Client: My target is a Rhizobiaceae lysozyme: MAINSASEQLIKSFEACKLTCYADAIGVPTIGWGTTKGLKKSDIGKKTITQSEADRLFSRDVAQFEKAVLGLVKVPLTPNQFGALVSFTYNCGSANLAASTLLKKVNAKDFAGAANEFARWNKAGGQVLAGLTRRRAAEATLFATP

My starting binder is an antibody Fv: VH: QVQLQESGPGLVKPSETLSLTCTVSGFSISLQEWHWVRQAPGKGLEWLGVIISPNVAIYNTPFTSRLTISVDTSKNQFSLKLSSVTAADTAVYYCARMKDDVFDHWGQGTLVTVSS VL: EIVLTQSPDFQSVTPKEKVTITCRASQSVNKDLHWYQQKPDQSPKLLIKHASTLESGIPSRFSGSGSGTDFTLTINSLEAEDAATYYCQQELGFPLTFGQGTKLEIK

Where do they meet?

Consultant: On a mostly helical target surface, with residues from Ala6 to Phe14 and Ala130 to Leu142, plus Trp33 and Val128 in loops. Binder residues always carry VH or VL here, numbered sequentially along each chain. The complexes are models, so every structure and outcome is predicted, not measured.

Client: VH Leu31 in CDR-H1 touches Gln9, Lys12 and Trp33, and VH Pro54 in CDR-H2 touches Gln9. Can VH L31H with P54S be regarded as beneficial?

Consultant: No, it is predicted to be inconsequential, so the start remains the running best. VH His31 keeps Lys12 and Trp33, while VH Ser54 grazes Ala6. Neighbors may compensate: VH Ser53 meets Gln9, and the VH Ile52 backbone hydrogen-bonds to Ser13.

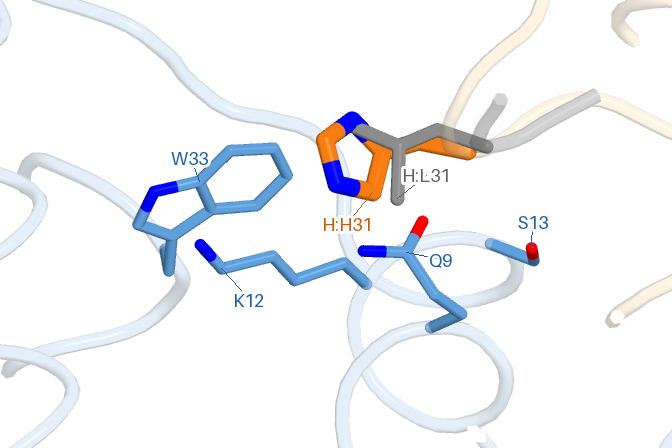
VH L31H with Gln9, Lys12, Ser13 and Trp33, showing the old side chain in gray, the new in orange and target residues in blue. Throughout, dashed lines are the polar contacts of just the one model drawn; the text counts only contacts that most of the models share.

Client: VH Glu33 salt-bridges Arg134, and VL Leu92 in CDR-L3 rests on Ala130. Should I prioritize VH E33D with VL L92H?

Consultant: No, predicted binding falls sharply. No reliable pose emerges. The shorter acid may reach Arg134 poorly, but either mutation could be responsible.

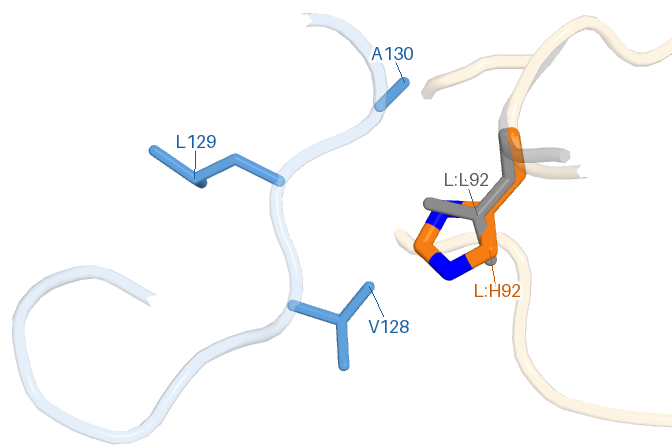
VL L92H laid onto the earlier pose, with Val128, Leu129 and Ala130.

Client: VH Val56 sits against Leu10, Ala138, Thr141 and Leu142. Say we engineer in VH V56D. Gain, loss or no real change?

Consultant: A large predicted loss, with no dependable placement. Burying a charge in that mostly nonpolar patch is probably costly.

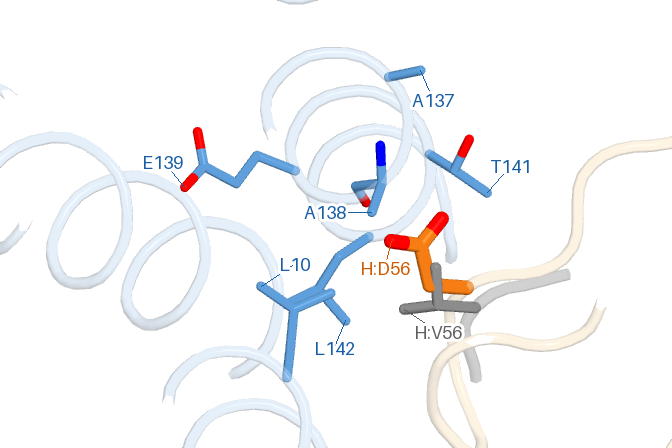
VH V56D laid onto the earlier pose, with Leu10, Ala137, Ala138, Glu139, Thr141 and Leu142.

Client: VH Ile52 contacts Phe14, and VL Phe94 contacts Arg134 and Ala137. Is VH I52G with VL F94M worth synthesizing?

Consultant: No, it is predicted to bind far worse, and its pose is uncertain. Glycine plausibly leaves a gap beside Phe14, though this mutant cannot separate the mutations.

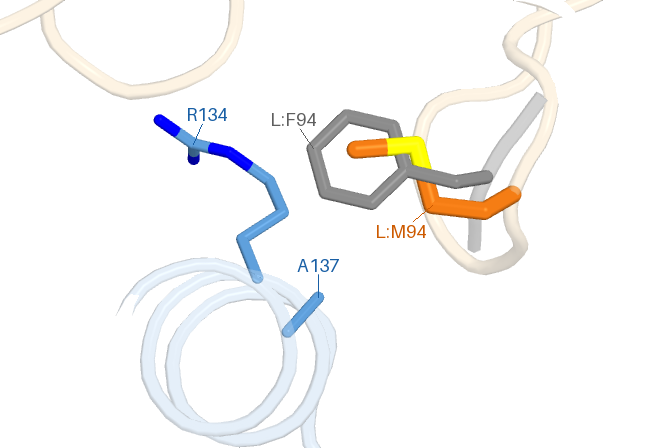
VL F94M laid onto the earlier pose, with Arg134 and Ala137.

Client: VH Ser53 hydrogen-bonds to the Ala6 backbone, and VH Leu31 lies against Gln9, Lys12 and Trp33. Which way does affinity move with VH L31Y and S53G?

Consultant: Upward, in the prediction, making this the running best. VH Tyr31 contacts Lys12 and Trp33, and VH Gly53 brushes Ser13. VH Glu33 and Met98 gain packing against Arg134, while VL Asn30 and Leu92 release Val128 and Ala130. An aromatic ring beside a smaller neighbor may seat the binder better, but neither earns separate credit.

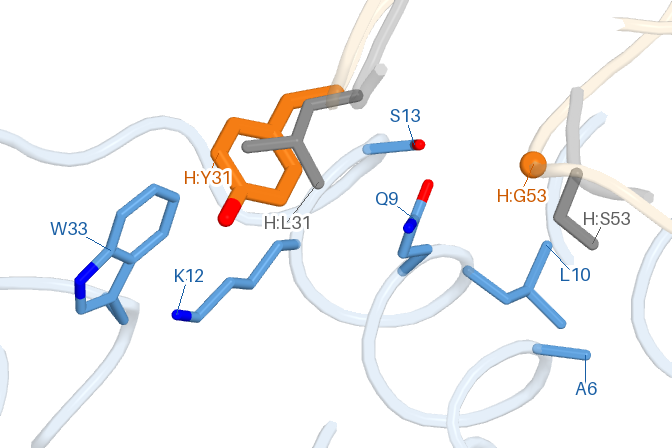
VH L31Y and S53G with Ala6, Gln9, Leu10, Lys12, Ser13 and Trp33.

Client: VH Asn55 touches Ala6, and VL Phe94 covers Arg134 and Ala137. Sort VH N55G with VL F94I: stronger, weaker or no change?

Consultant: A weaker binder, as modelled. VH Gly55 makes no lasting contact, VL Ile94 trades Ala137 for Thr133, and VH Met98 leaves Arg134. New hydrogen bonds to Ser13 and Val128 apparently cannot repay the lost packing.

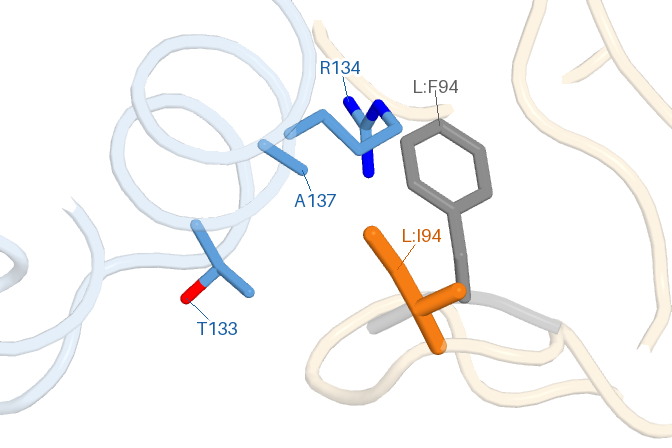
VL F94I with Thr133, Arg134 and Ala137.

Client: VH Tyr31 leans on Lys12 and Trp33, and VL Phe94 on Arg134 and Ala137. Is VH Y31G with VL F94L beneficial?

Consultant: No, it is predicted to be detrimental. VH Gly31 only skims the target, VL Leu94 keeps just Arg134, and VH Asn55 loses Ala6. Removing the tyrosine's broad surface is a plausible cause.

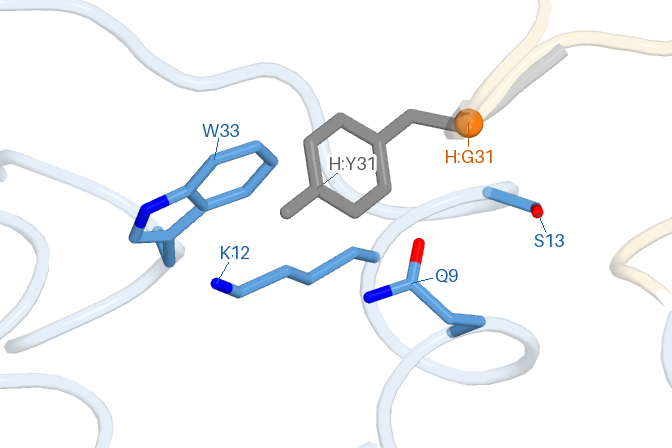
VH Y31G with Gln9, Lys12, Ser13 and Trp33.

Client: VH Glu33 pairs with Arg134, and VH Val56 fills the patch around Leu10. Should I prioritize VH E33D with V56I?

Consultant: No, computed binding falls. VH Asp33 hardly reaches Arg134, and VH Ile56 loses Leu10 while keeping the rest of the patch. Both mutations preserve chemistry, so length or shape probably matters.

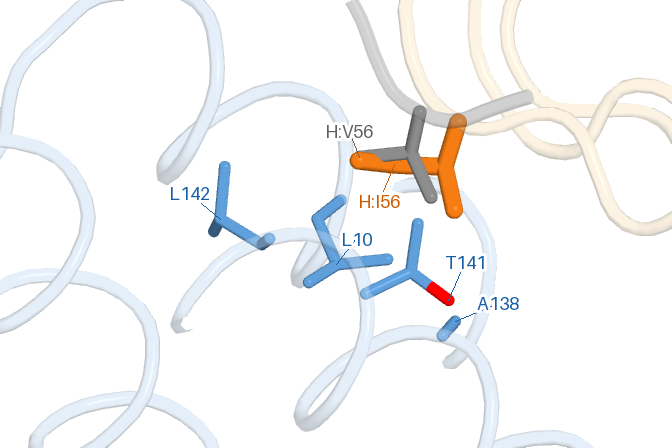
VH V56I with Leu10, Ala138, Thr141 and Leu142.

Client: Say we engineer VH Y31D and E33V, replacing the ring on Lys12 and Trp33 and an acid on Arg134. Gain, loss or no real change?

Consultant: A large predicted loss, without a trustworthy pose. Giving up aromatic packing and a salt bridge together may explain it.

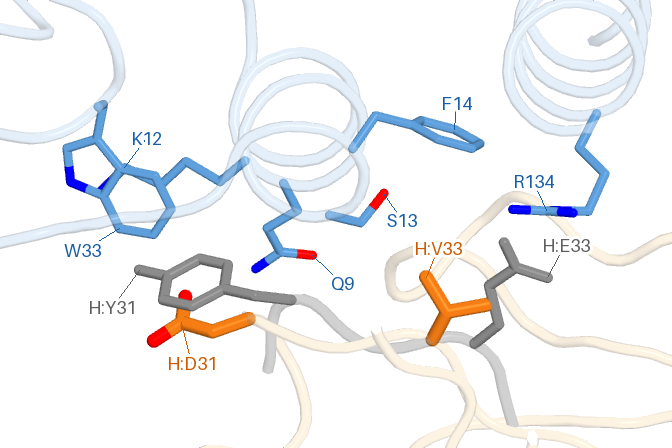
VH Y31D and E33V with Gln9, Lys12, Ser13, Phe14, Trp33 and Arg134.

Client: Back to VH Glu33 on Arg134 and VH Val56 in its nonpolar patch. Is VH E33D with V56Y worth making?

Consultant: No, expect far worse binding. The binder shifts: VH Asp33 manages the salt bridge, but VH Tyr56 lies on Ala137, and VH Tyr31 loses Lys12 and Trp33. The new ring is probably too bulky for the valine's place.

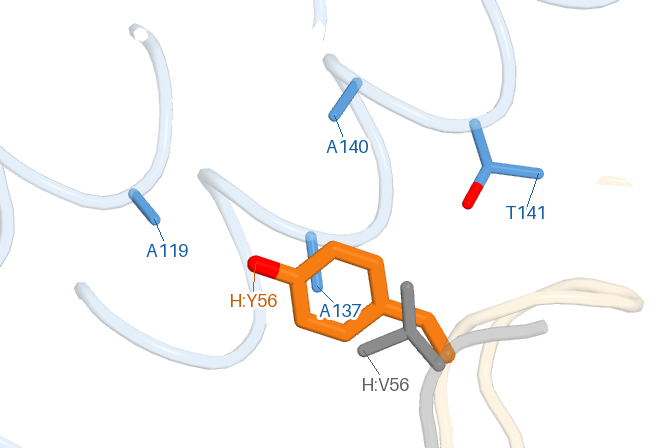
VH V56Y with Ala119, Ala137, Ala140 and Thr141, the old binder laid onto the new pose.

Client: VH Pro54 touches Gln9, and VL Asp32 in CDR-L1 touches Ala130. Where does affinity go with VH P54M and VL D32M?

Consultant: Predicted affinity goes up, and both join the running best. The methionines keep those partners, while hydrogen bonds form from the VH Gly53 backbone to Ser13 and from VH Asn55 to Gln9. Replacing the rigid proline may let CDR-H2 settle against the helix.

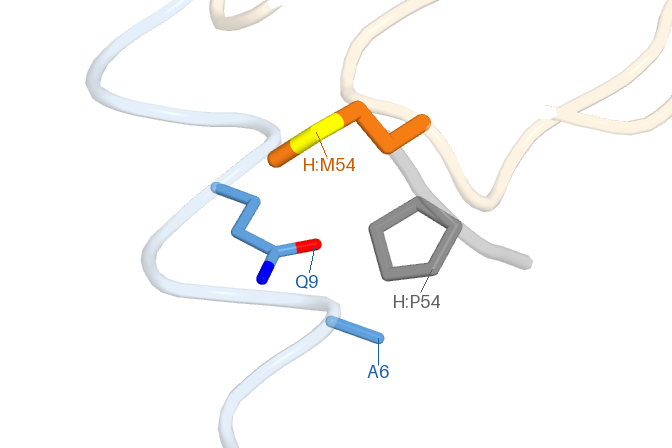
VH P54M with Ala6 and Gln9.

Client: VH Ile58 contacts Ala137, and VH Asp101 in CDR-H3 salt-bridges Arg134. Is VH I58M with D101Y stronger, weaker or unchanged?

Consultant: Far weaker, by prediction. VH Met58 adds Ala138, but VH Tyr101 lies on Gly131 without the bridge, and VH Met98 and VL Phe94 come off Arg134. Disruption around that arginine seems the likeliest reason, though neither mutation is isolated.

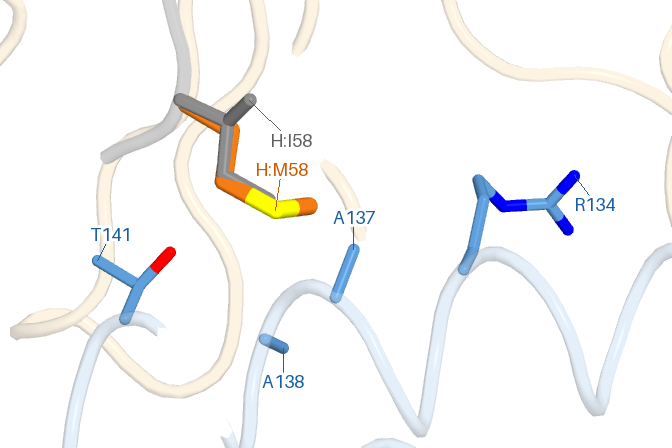
VH I58M with Arg134, Ala137, Ala138 and Thr141.

Client: The VH Gly53 backbone bonds to Ser13, and VH Asn55 engages Ala6 and Gln9. Can VH G53L with N55M be considered beneficial?

Consultant: No, it is modelled as severely detrimental. The binder repositions, with VH Leu53 on Leu10 and Ala138 and VH Met55 grazing Thr141. VH Tyr31 and Met54 lose their partners. Leucine probably cannot fit where glycine approaches the helix.

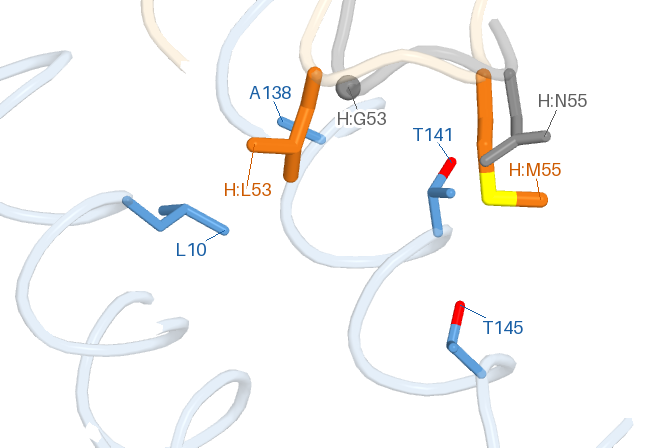
VH G53L and N55M with Leu10, Ala138, Thr141 and Thr145, the old binder laid onto the new pose.

Client: VL Glu91 in CDR-L3 salt-bridges Arg134. Should I prioritize VL E91V?

Consultant: Yes, predicted binding rises, and this becomes the running best. VL Val91 only brushes Ala130 and Arg134, so contacts do not explain the gain. With VH Glu33 and Asp101 already pairing with Arg134, another acid may cost more to strip of water than it returns.

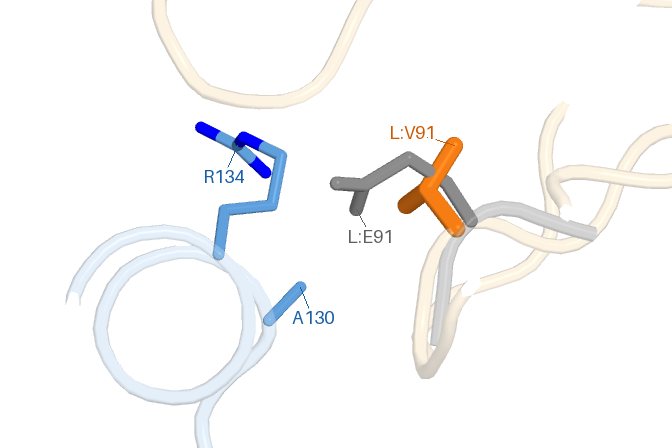
VL E91V with Ala130 and Arg134.

Client: VL Phe94 still contacts Arg134 and Ala137. Say we introduce VL F94L alone. Gain, loss or no real change?

Consultant: No real change is predicted, so phenylalanine stays. VL Leu94 meets Thr133 and Arg134, and VH Ile58 adds Ala138. The ring seems dispensable, which points to VH Y31G in the earlier pairing, although the background differs.

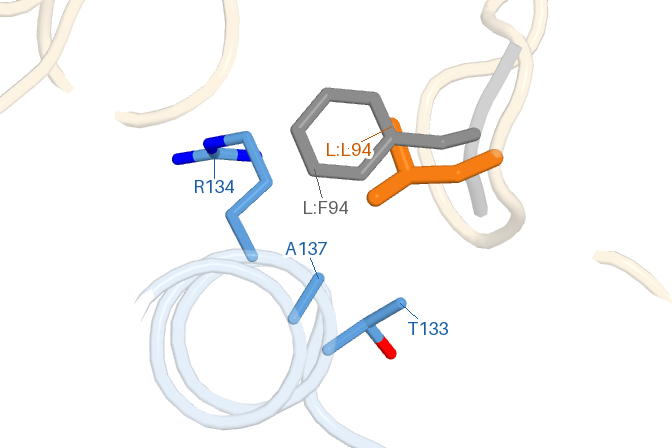
VL F94L with Thr133, Arg134 and Ala137.

Client: VL Met32 rests on Ala130. Is the reversion VL M32D worth synthesizing for tighter binding?

Consultant: Probably not; computed binding looks unchanged, and methionine stays. VL Asp32 scarcely meets Ala130, but VL Leu92 picks it up. This suggests VH P54M supplies most of the gain from the paired methionines.

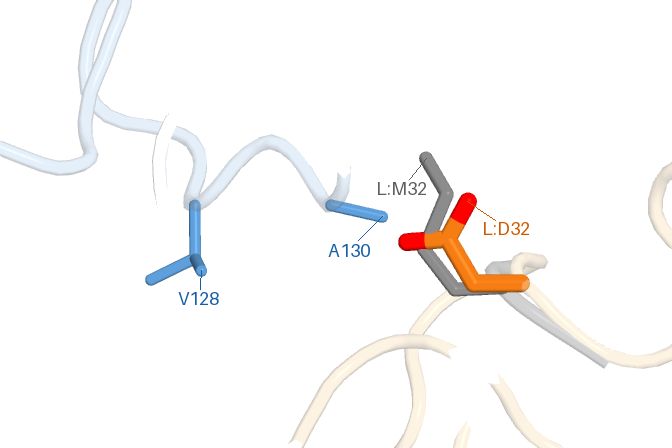
VL M32D with Val128 and Ala130.

Client: Which design is best overall?

Consultant: The one carrying VH L31Y, S53G and P54M with VL D32M and E91V. Its interface is confidently modelled, and it is predicted to bind far better than the start: VH: QVQLQESGPGLVKPSETLSLTCTVSGFSISYQEWHWVRQAPGKGLEWLGVIIGMNVAIYNTPFTSRLTISVDTSKNQFSLKLSSVTAADTAVYYCARMKDDVFDHWGQGTLVTVSS VL: EIVLTQSPDFQSVTPKEKVTITCRASQSVNKMLHWYQQKPDQSPKLLIKHASTLESGIPSRFSGSGSGTDFTLTINSLEAEDAATYYCQQVLGFPLTFGQGTKLEIK

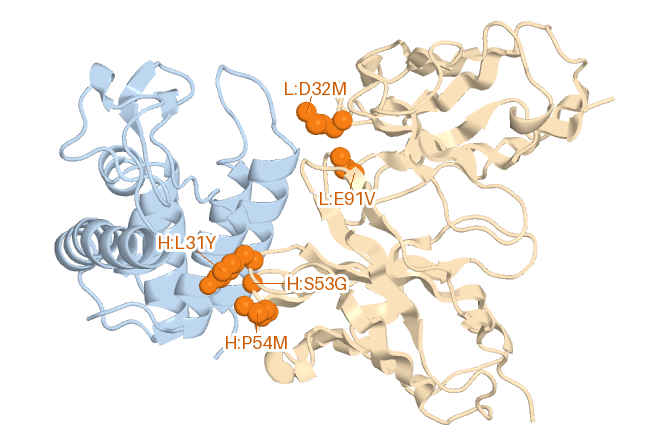
The whole final complex, target pale blue and binder pale orange, with side chains that differ from the start as orange spheres.

Client: So what does this target want from a binder?

Consultant: The predictions favor surrounding Arg134 with the acids VH Glu33 and Asp101, backed by packing from VH Met98 and phenylalanine or leucine at VL 94. At VL 91, they prefer valine to another acid. They also favor a compact, nonpolar VH Val56 between the helices, with VH Ile52 on Phe14 and VH Ile58 on Ala137.

Along the target's N-terminal helix, the favored combination is aromatic VH Tyr31, tiny VH Gly53, flexible VH Met54 and hydrogen-bonding VH Asn55. VL 32 accepts methionine or aspartate.

The predictions discourage charge or bulk at VH 56, bulk at VH 53, glycine at VH 31, 52 or 55, and replacing the acids at VH 33 and 101, even with a shorter acid at VH 33. Apart from charge at VH 56, those warnings rest on paired mutations, so each is an inference.